Binder design against MPN_294

An arginine in a loop near the start of the target chain stood out at this site, with five side chains of the starting binder gathered around it. The target was MPN_294, an uncharacterized protein from Mycoplasma pneumoniae, and the binder was a helical minibinder of 91 residues. Every structure and outcome here was computed, and nothing was measured.

Target sequence: MDLLTTANKTPRIAKSRPVRIAIIITQKTNDLHATVPCFLWRKARYAVDLISAEAKASIMLEMGIHVRCDNTLSKTNFNQYTAAFIPHGNTTRLVEIDKLRKDLEKFVYKPKGPMRWLFSSGNGACVLKEFDLIAPDQLVTVQNEKEMVKLLGKNFIKQPVHVDKNIISCANSCGLTKFSFKVIEELSGIELARKTANLVDHIYKG

Starting binder: GEEERRAYLEELLETVDEFEEALREFGLDEMLAVAEEYRGKLEDEDKFDAYMEKIYALFNKVADSLEYFQLREVVRLIDQMVDLFEQMMDA

Co-folded model of the target and the binder:
């Protein structure tokens, strides 16, 4: 069987396909983690949608920034996205939402098509773990707190930013800009990541 | 089945109409010409894949010059066409 031959017949999964990212937020999601990657990925000319995990598109972030999300979870078709991002914040609420778990399972484990990416920052990796979206040998970083590290168990790696297969994870807000550029590098290459960094007066080395 | 396949094809063609309208409004003449060239040919997988390859290349040439709302709308329509085509093929 030649999987490369099959992939070459479906340019719909080609690397040149425009990138679209869903950022999943709820009430009291962290302001920095929701907005900094959104801004930087939009500067890279990615289509980035804020998706409310609630019935309403209006969300108040942890420190009071009001956001009108681009869509709600109930109206979102994740098949139309390259990646889904779970930012740091109110992850206790997110793990209660069965539709989110089911949607992300279908998103990641599609039998055909391009690799589907998951991103997390801070405690967002806890949602990935609770939803069983981290492979047994896959390493993911998380906010370095005792209970979160314990939850991840053998899946935990202590790094500011880590890439392992389809998951790119960020431990905390100190690494948030590096994480954002690392995503661009992995999806579109180092030249776009560096170009984007230059647009915001940042030097990205890789 | 065949009825489901035809329903997805009709929805795909409606999305192509919406895409052409957006391209015209935004002044994306090269992409519009490609969309018009492939009108009526999108049921065939090889033709659809060729169409998308051309659209991706042209989009990537102009992405930096688009207003962000134009970029989001164009990408949304591209992804909707791909999703509908995939559903049609699976029907």
């Amino acid at each position: 069987m030649d999987l490369l031959t099959t992939a070459n017949k479906t340019p719909r999964i080609a690397k040149s396909r425009p990138v679209r990212i869903a950022i999943i937020i709820t009430q009291k999601t962290n302001d920095l983690h929701a907005t900094v990657p959104c801004f930087l990925w939009r500067k890279a000319r990615y289509a980035v949608d804020l998706i409310s995990a609630e019935a309403k598109a209006s969300i108040m972030l942890e420190m009071g920034i009001h956001v009108r999300c681009d869509n709600t979870l109930s109206k979102t078709n994740f098949n139309q996205y390259t990646a889904a991002f779970i930012p740091h914040g109110n992850t206790t609420r997110l793990v209660e939402i069965d539709k989110l778990r089911k949607d992300l399972e279908k998103f990641v484990y599609k039998p055909k098509g391009p690799m589907r990416w998951l991103f997390s920052s801070g405690n967002g990796a806890c949602v990935l773990k609770e939803f069983d979206l981290i492979a047994p040998d896959q390493l993911v970083t998380v906010q370095n707190e005792k209970e979160m590290v314990k939850l991840l168990g053998k899946n935990f790696i202590k790094q500011p930013v880590h890439v392992d297969k389809n998951i790119i994870s960020c431990a905390n807000s100190c690494g948030l800009t590096k994480f954002s550029f690392k995503v661009i590098e992995e999806l579109s290459g180092i030249e776009l990541a560096r170009k984007t960094a230059n647009l915001v007066d940042h030097i990205y080395k890789g | 089945g065949e009825e489901e396949r035809r329903a997805y094809l009709e929805e795909l063609l409606e999305t192509v109409d919406e895409f052409e309208e957006a391209l015209r409004e935004f002044g994306l003449d090269e992409m519009l010409a490609v969309a018009e060239e492939y009108r009526g040919k999108l049921e065939d997988e090889d033709k659809f894949d060729a169409y998308m390859e051309k659209i991706y290349a042209l989009f990537n040439k102009v992405a930096d010059s688009l207003e962000y709302f134009q970029l989001r709308e164009v990408v949304r329509l591209i992804d909707q066409m791909v999703d509908l085509f995939e559903q049609m093929m699976d029907a």

That arginine, target Arg12, formed salt bridges with binder Glu45 and Asp49. The binder's third and fourth helices also covered target Arg17, Pro18, Arg20, Arg42, Arg45 and Ala47, a largely basic surface. Each trial applied several binder changes to the incumbent, the best design up to that point.

1. Modelling of D49Y+D64Y+R76Q+V82Q against the target placed it far below the incumbent. The two tyrosines replaced salt bridges to target Arg12 and Lys195 with packing contacts. Binder Gln76 lost the old contact with target Arg20, binder Gln82 gained a hydrogen bond to target Arg17, and the pose shifted. Removing two acids from a basic site probably hurt, although no change was tested alone.

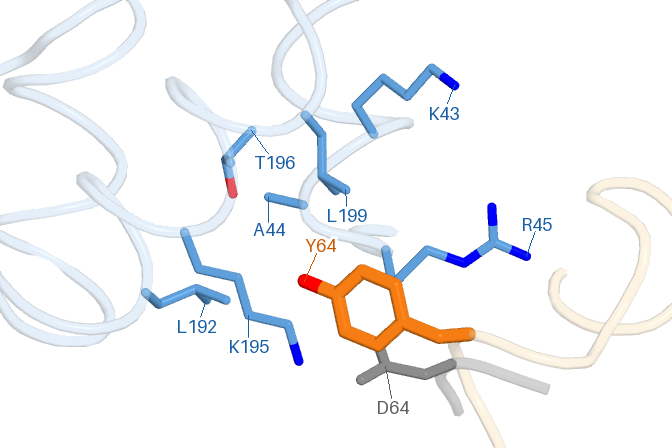
D64Y is shown near target Arg45, Lys195 and Leu199, with the old side chain gray, the new one orange and target residues blue. These views use one predicted model apiece and draw its polar contacts as dashes; a bond that most other predictions lack is treated as absent in the text.

2. Carrying D49E+L71N, the binder was predicted to attach much less firmly. Binder Glu49 kept the charge of aspartate but left target Pro11 and Arg12, hydrogen bonding to Asn8 and Thr10 instead. Binder Leu71 had rested on target Arg45 and Ala47, whereas the polar asparagine only grazed Arg45. The binder moved, and its Tyr56 came away from target Ser16, Arg17 and Pro18. Either change could have been responsible.

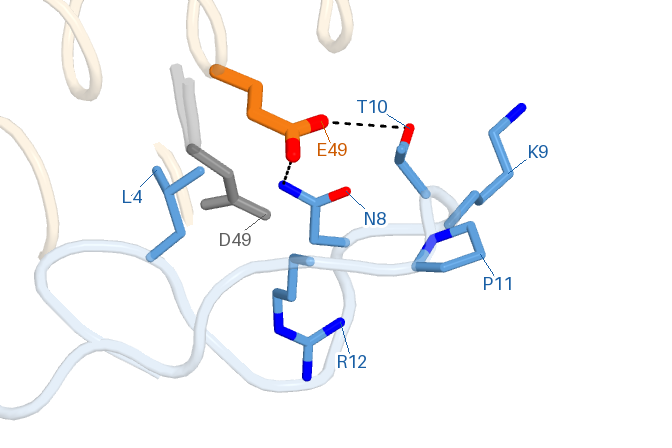
D49E is shown with target Leu4, Asn8, Thr10, Pro11 and Arg12.

3. For F48D+D49F+D64W, the computed result was a loss relative to the incumbent. Binder positions 48 and 49 both let go of target Arg12, with the new phenylalanine settling on target Thr10 and Ile13. Binder Trp64 spread across target Ala44, Arg45, Leu192, Lys195 and Leu199, but could form no salt bridge. The added packing apparently did not repay the lost charge pairs and the lost ring against Arg12.

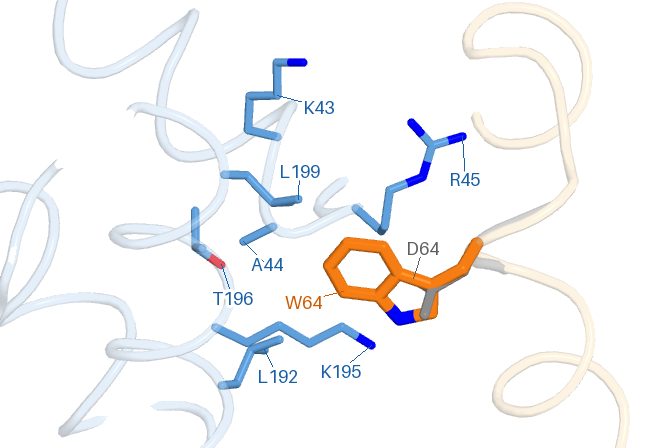
D64W is shown among target Ala44, Arg45, Leu192, Lys195 and Leu199.

4. Prediction placed K41L+F59Y+D79F above the incumbent. In the fourth helix, binder Asp79 had paired with target Arg17 and touched target Gln80. Phenylalanine gave up the salt bridge and lay against target Arg17, Pro18, Arg20, Gln80 and Tyr81. Proline, tyrosine and the long stems of arginines offer nonpolar surface to a ring, making this the likeliest source of the gain, though it was not isolated. Binder Tyr59 kept the contact with target Pro18, and binder Leu41, in a loop, made no lasting contact. All three changes were carried forward.

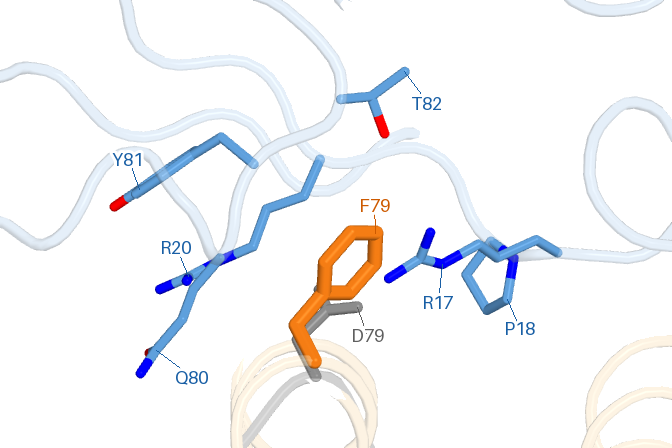
D79F is shown with target Arg17, Pro18, Arg20, Gln80 and Tyr81.

5. With K61E+A63K+M89E, the binder was expected to attach about as firmly as the new incumbent, which stayed. Binder position 63 hydrogen bonded to target Arg45 through the backbone, so lysine could serve as alanine had. Binder position 61 remained off the interface. Binder Glu89 gained a salt bridge to target Arg12, without evident benefit to the design.

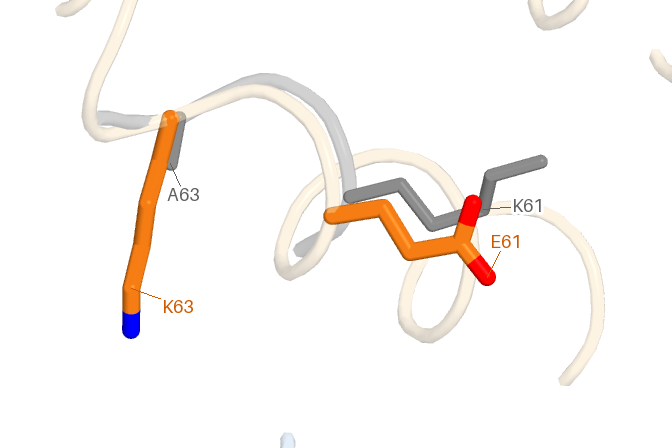
A63K and K61E are shown, with no target residue near enough to draw.

6. Predicted binding for E30K+A63K+M89E came out roughly at parity with the incumbent. Binder position 30, in the second helix, had no stable contact with either charge, and the backbone bond at 63 persisted. This time binder Glu89 lay against target Leu4 and near the like charge of target Asp2, suggesting that its earlier salt bridge was not dependable.

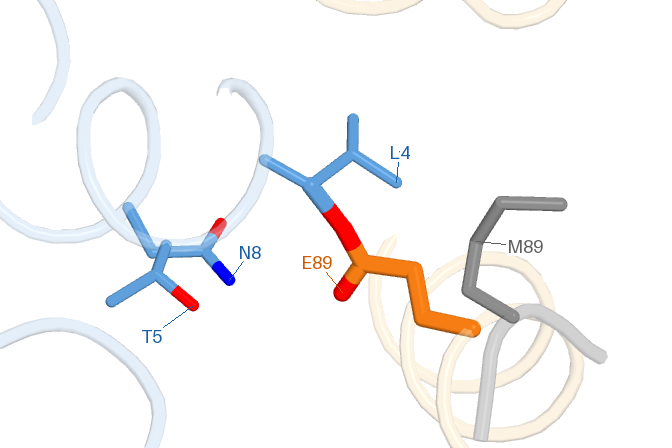
M89E is shown with target Leu4, Thr5 and Asn8.

7. Modelling put N60L+D64E+Y68D about level with the incumbent. Binder Leu60 lost the hydrogen bond to the backbone of target Ser16, while binder Glu64 preserved the salt bridge to target Lys195. Binder Tyr68 had hydrogen bonded to target Arg42 and the backbone of Tyr46 and Val48. Aspartate traded those bonds for a salt bridge to Arg42, which may have offset the losses.

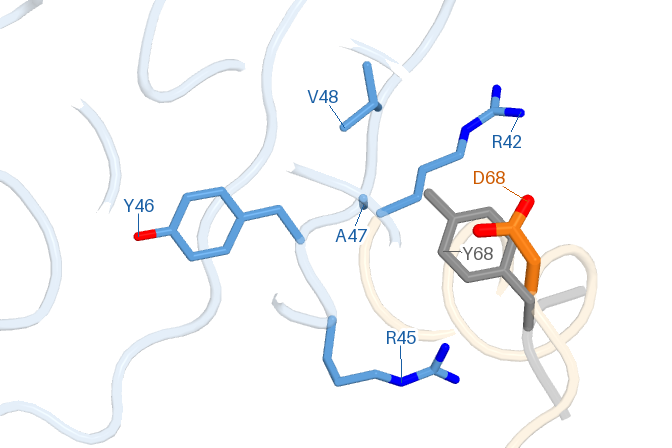
Y68D is shown with target Arg42, Tyr46 and Val48.

8. Carrying E20M+A50E+F79M, the binder was predicted to hold with about equal firmness. Binder positions 20 and 50 stayed clear of the target. Methionine at 79 retained target Arg20, Gln80 and Tyr81 but not Arg17 or Pro18, hinting that a sizeable nonpolar side chain could suffice there without a ring.

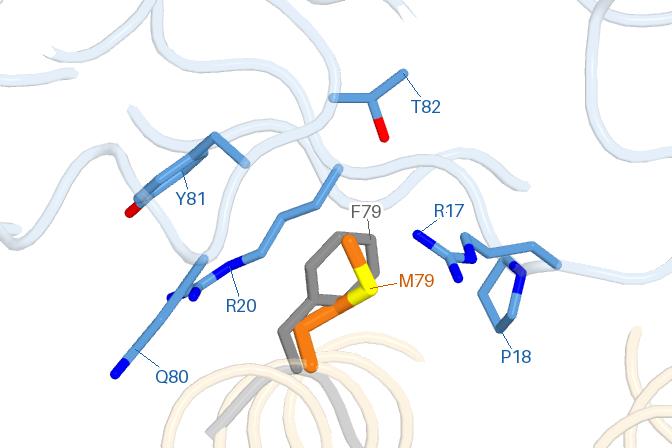
F79M is shown with target Arg17, Pro18, Arg20, Gln80 and Tyr81.

9. For F69Q+M89E, the computed result was near parity with the incumbent. Neither binder position, both in the fourth helix, engaged the target consistently before or after. Some contacts elsewhere lapsed, including that of binder Phe79 with target Arg17, at no apparent cost.

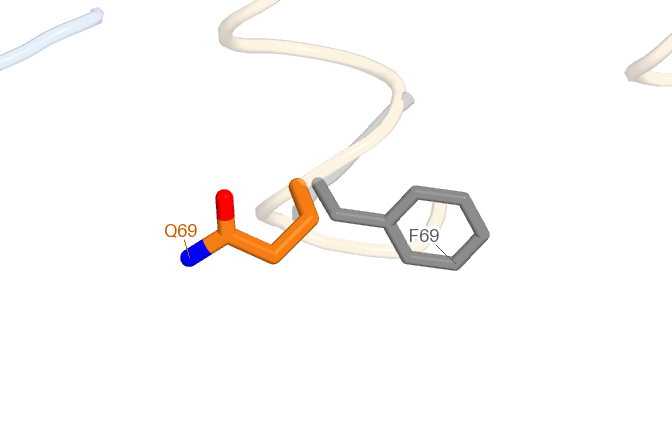
F69Q is shown, with no target residue close enough to appear.

10. Prediction placed Y56L+Y68F+F79E+E86R far below the incumbent. Binder Leu56 no longer reached target Pro18, and binder Phe68, lacking a hydroxyl, kept only its packing against target Arg42. Binder Glu79 regained the salt bridge to target Arg17 but lost Arg20 and Tyr81. Binder Glu86 had brushed target Lys110, whereas arginine put positive charge beside target Arg17 and Arg116. The pose shifted, and the salt bridges from binder Asp64 and Arg72 to target Lys195 and Asp49, respectively, broke. Repulsion and poorer packing plausibly acted together.

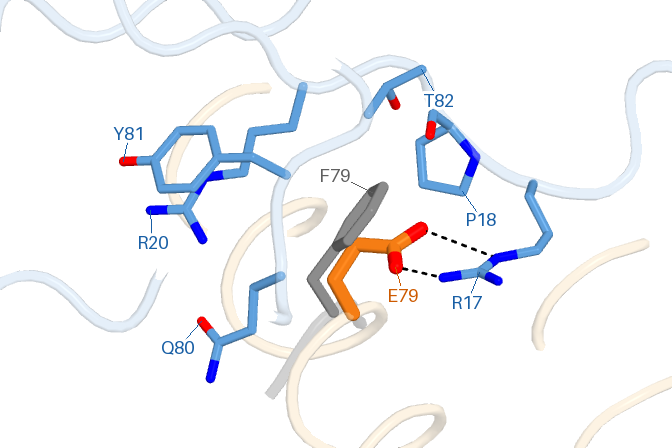
F79E is shown with target Arg17, Pro18, Arg20, Gln80 and Tyr81.

11. With Y56F+V82E, the binder was expected to attach less firmly. Binder Phe56 still covered target Ser16, Arg17 and Pro18, and binder Glu82 turned a glancing contact with target Arg17 into a salt bridge. These local contacts did not explain the decline, although farther away binder Asp64 lost its pairing with target Lys195.

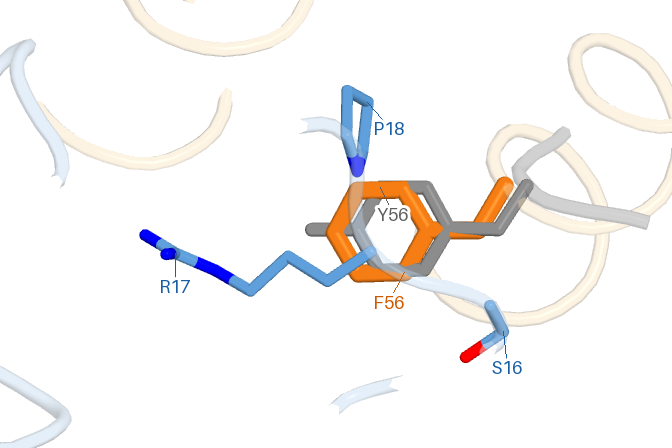
Y56F is shown with target Ser16, Arg17 and Pro18.

12. Modelled binding for Y59V+Y68Q roughly matched that of the incumbent. The smaller binder Val59 scarcely reached target Pro18. Binder Gln68 still lay against target Arg42 and bonded to the backbone of Tyr46, but lost the tyrosine's other hydrogen bonds. Neither ring seemed essential.

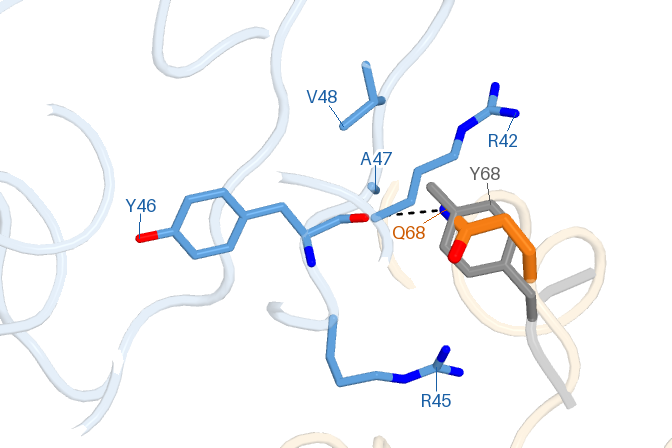
Y68Q is shown with target Arg42, Tyr46 and Val48.

13. Modelling placed E20M+A63K slightly above the incumbent. Binder position 20, in the first helix, remained off the interface, and binder Lys63 kept alanine's backbone bond to target Arg45. The contacts offered no reason for the small gain, and each change had appeared earlier in a level design. Both were carried forward.

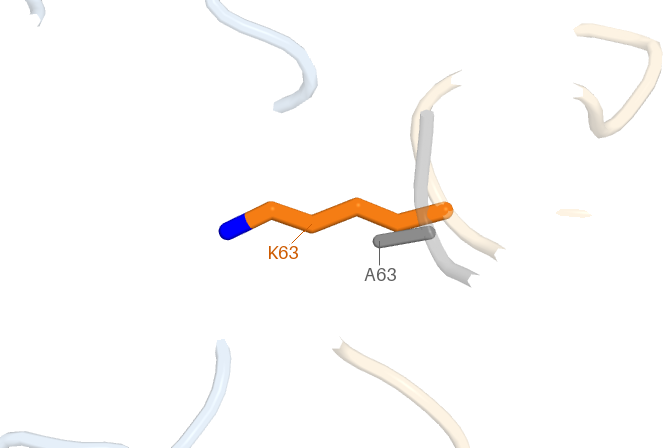
A63K is shown, with no target residue near enough to draw.

14. Carrying K61E+S65E+F69Q+M89E, the binder was predicted to attach slightly more firmly. None of these positions held a lasting target contact before or after. Elsewhere, binder Phe79 reached target Val19, and binder Glu86 paired with target Lys110. Extra negative charge may have suited the basic site from a distance, but three of these changes had featured in level trials, so the cause remained uncertain. All four were kept.

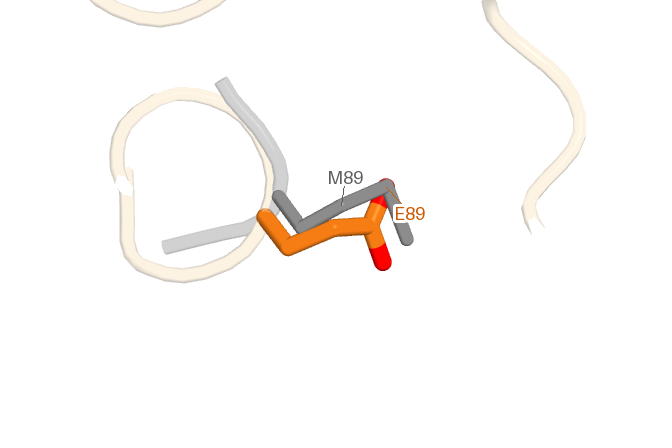
M89E is shown, with no target residue close enough to appear.

The best design overall came from trial 14 and was predicted to bind far better than the start. It carried E20M+K41L+F59Y+K61E+A63K+S65E+F69Q+D79F+M89E.

Final binder: GEEERRAYLEELLETVDEFMEALREFGLDEMLAVAEEYRGLLEDEDKFDAYMEKIYALYNEVKDELEYQQLREVVRLIFQMVDLFEQMEDA

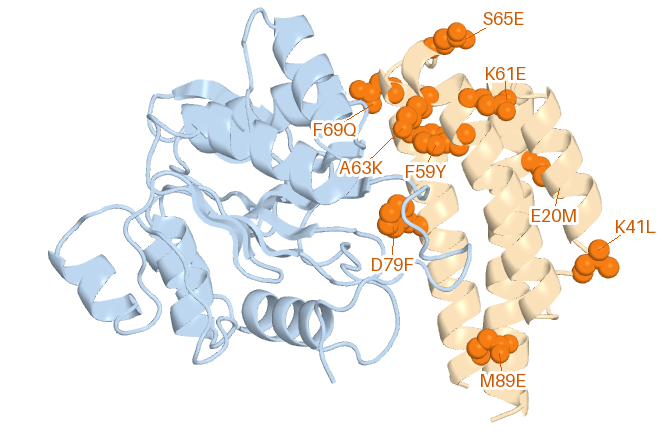
The final complex is shown with the target pale blue, the binder pale orange and the side chains that differ from the start as orange spheres.

For this target, the predictions favored nonpolar packing around its Pro18 and Ala47, flanked by acids facing its basic residues. Because changes always came in groups, each positional preference was an inference. The favored binder had a large nonpolar residue at 79, phenylalanine or methionine, together with Tyr56, Leu71, Val82 and the unvaried Val75. Binder Glu45, Phe48 and Asp49 held target Arg12, an aspartate or glutamate at 64 met target Lys195, and binder Glu86 met target Lys110. Binder Arg72, also unvaried, paired with target Asp49 and Asp70. Binder positions 59, 60, 63 and 68 touched the target but tolerated quite different side chains.

The predictions disfavored designs that replaced binder Asp49 or Tyr56, put an aromatic residue at 64, made 71 or 82 polar, or reversed the charge at 86. They also leaned against an acid at 79: even on this arginine-rich surface, broad packing there appeared to be worth more than a salt bridge.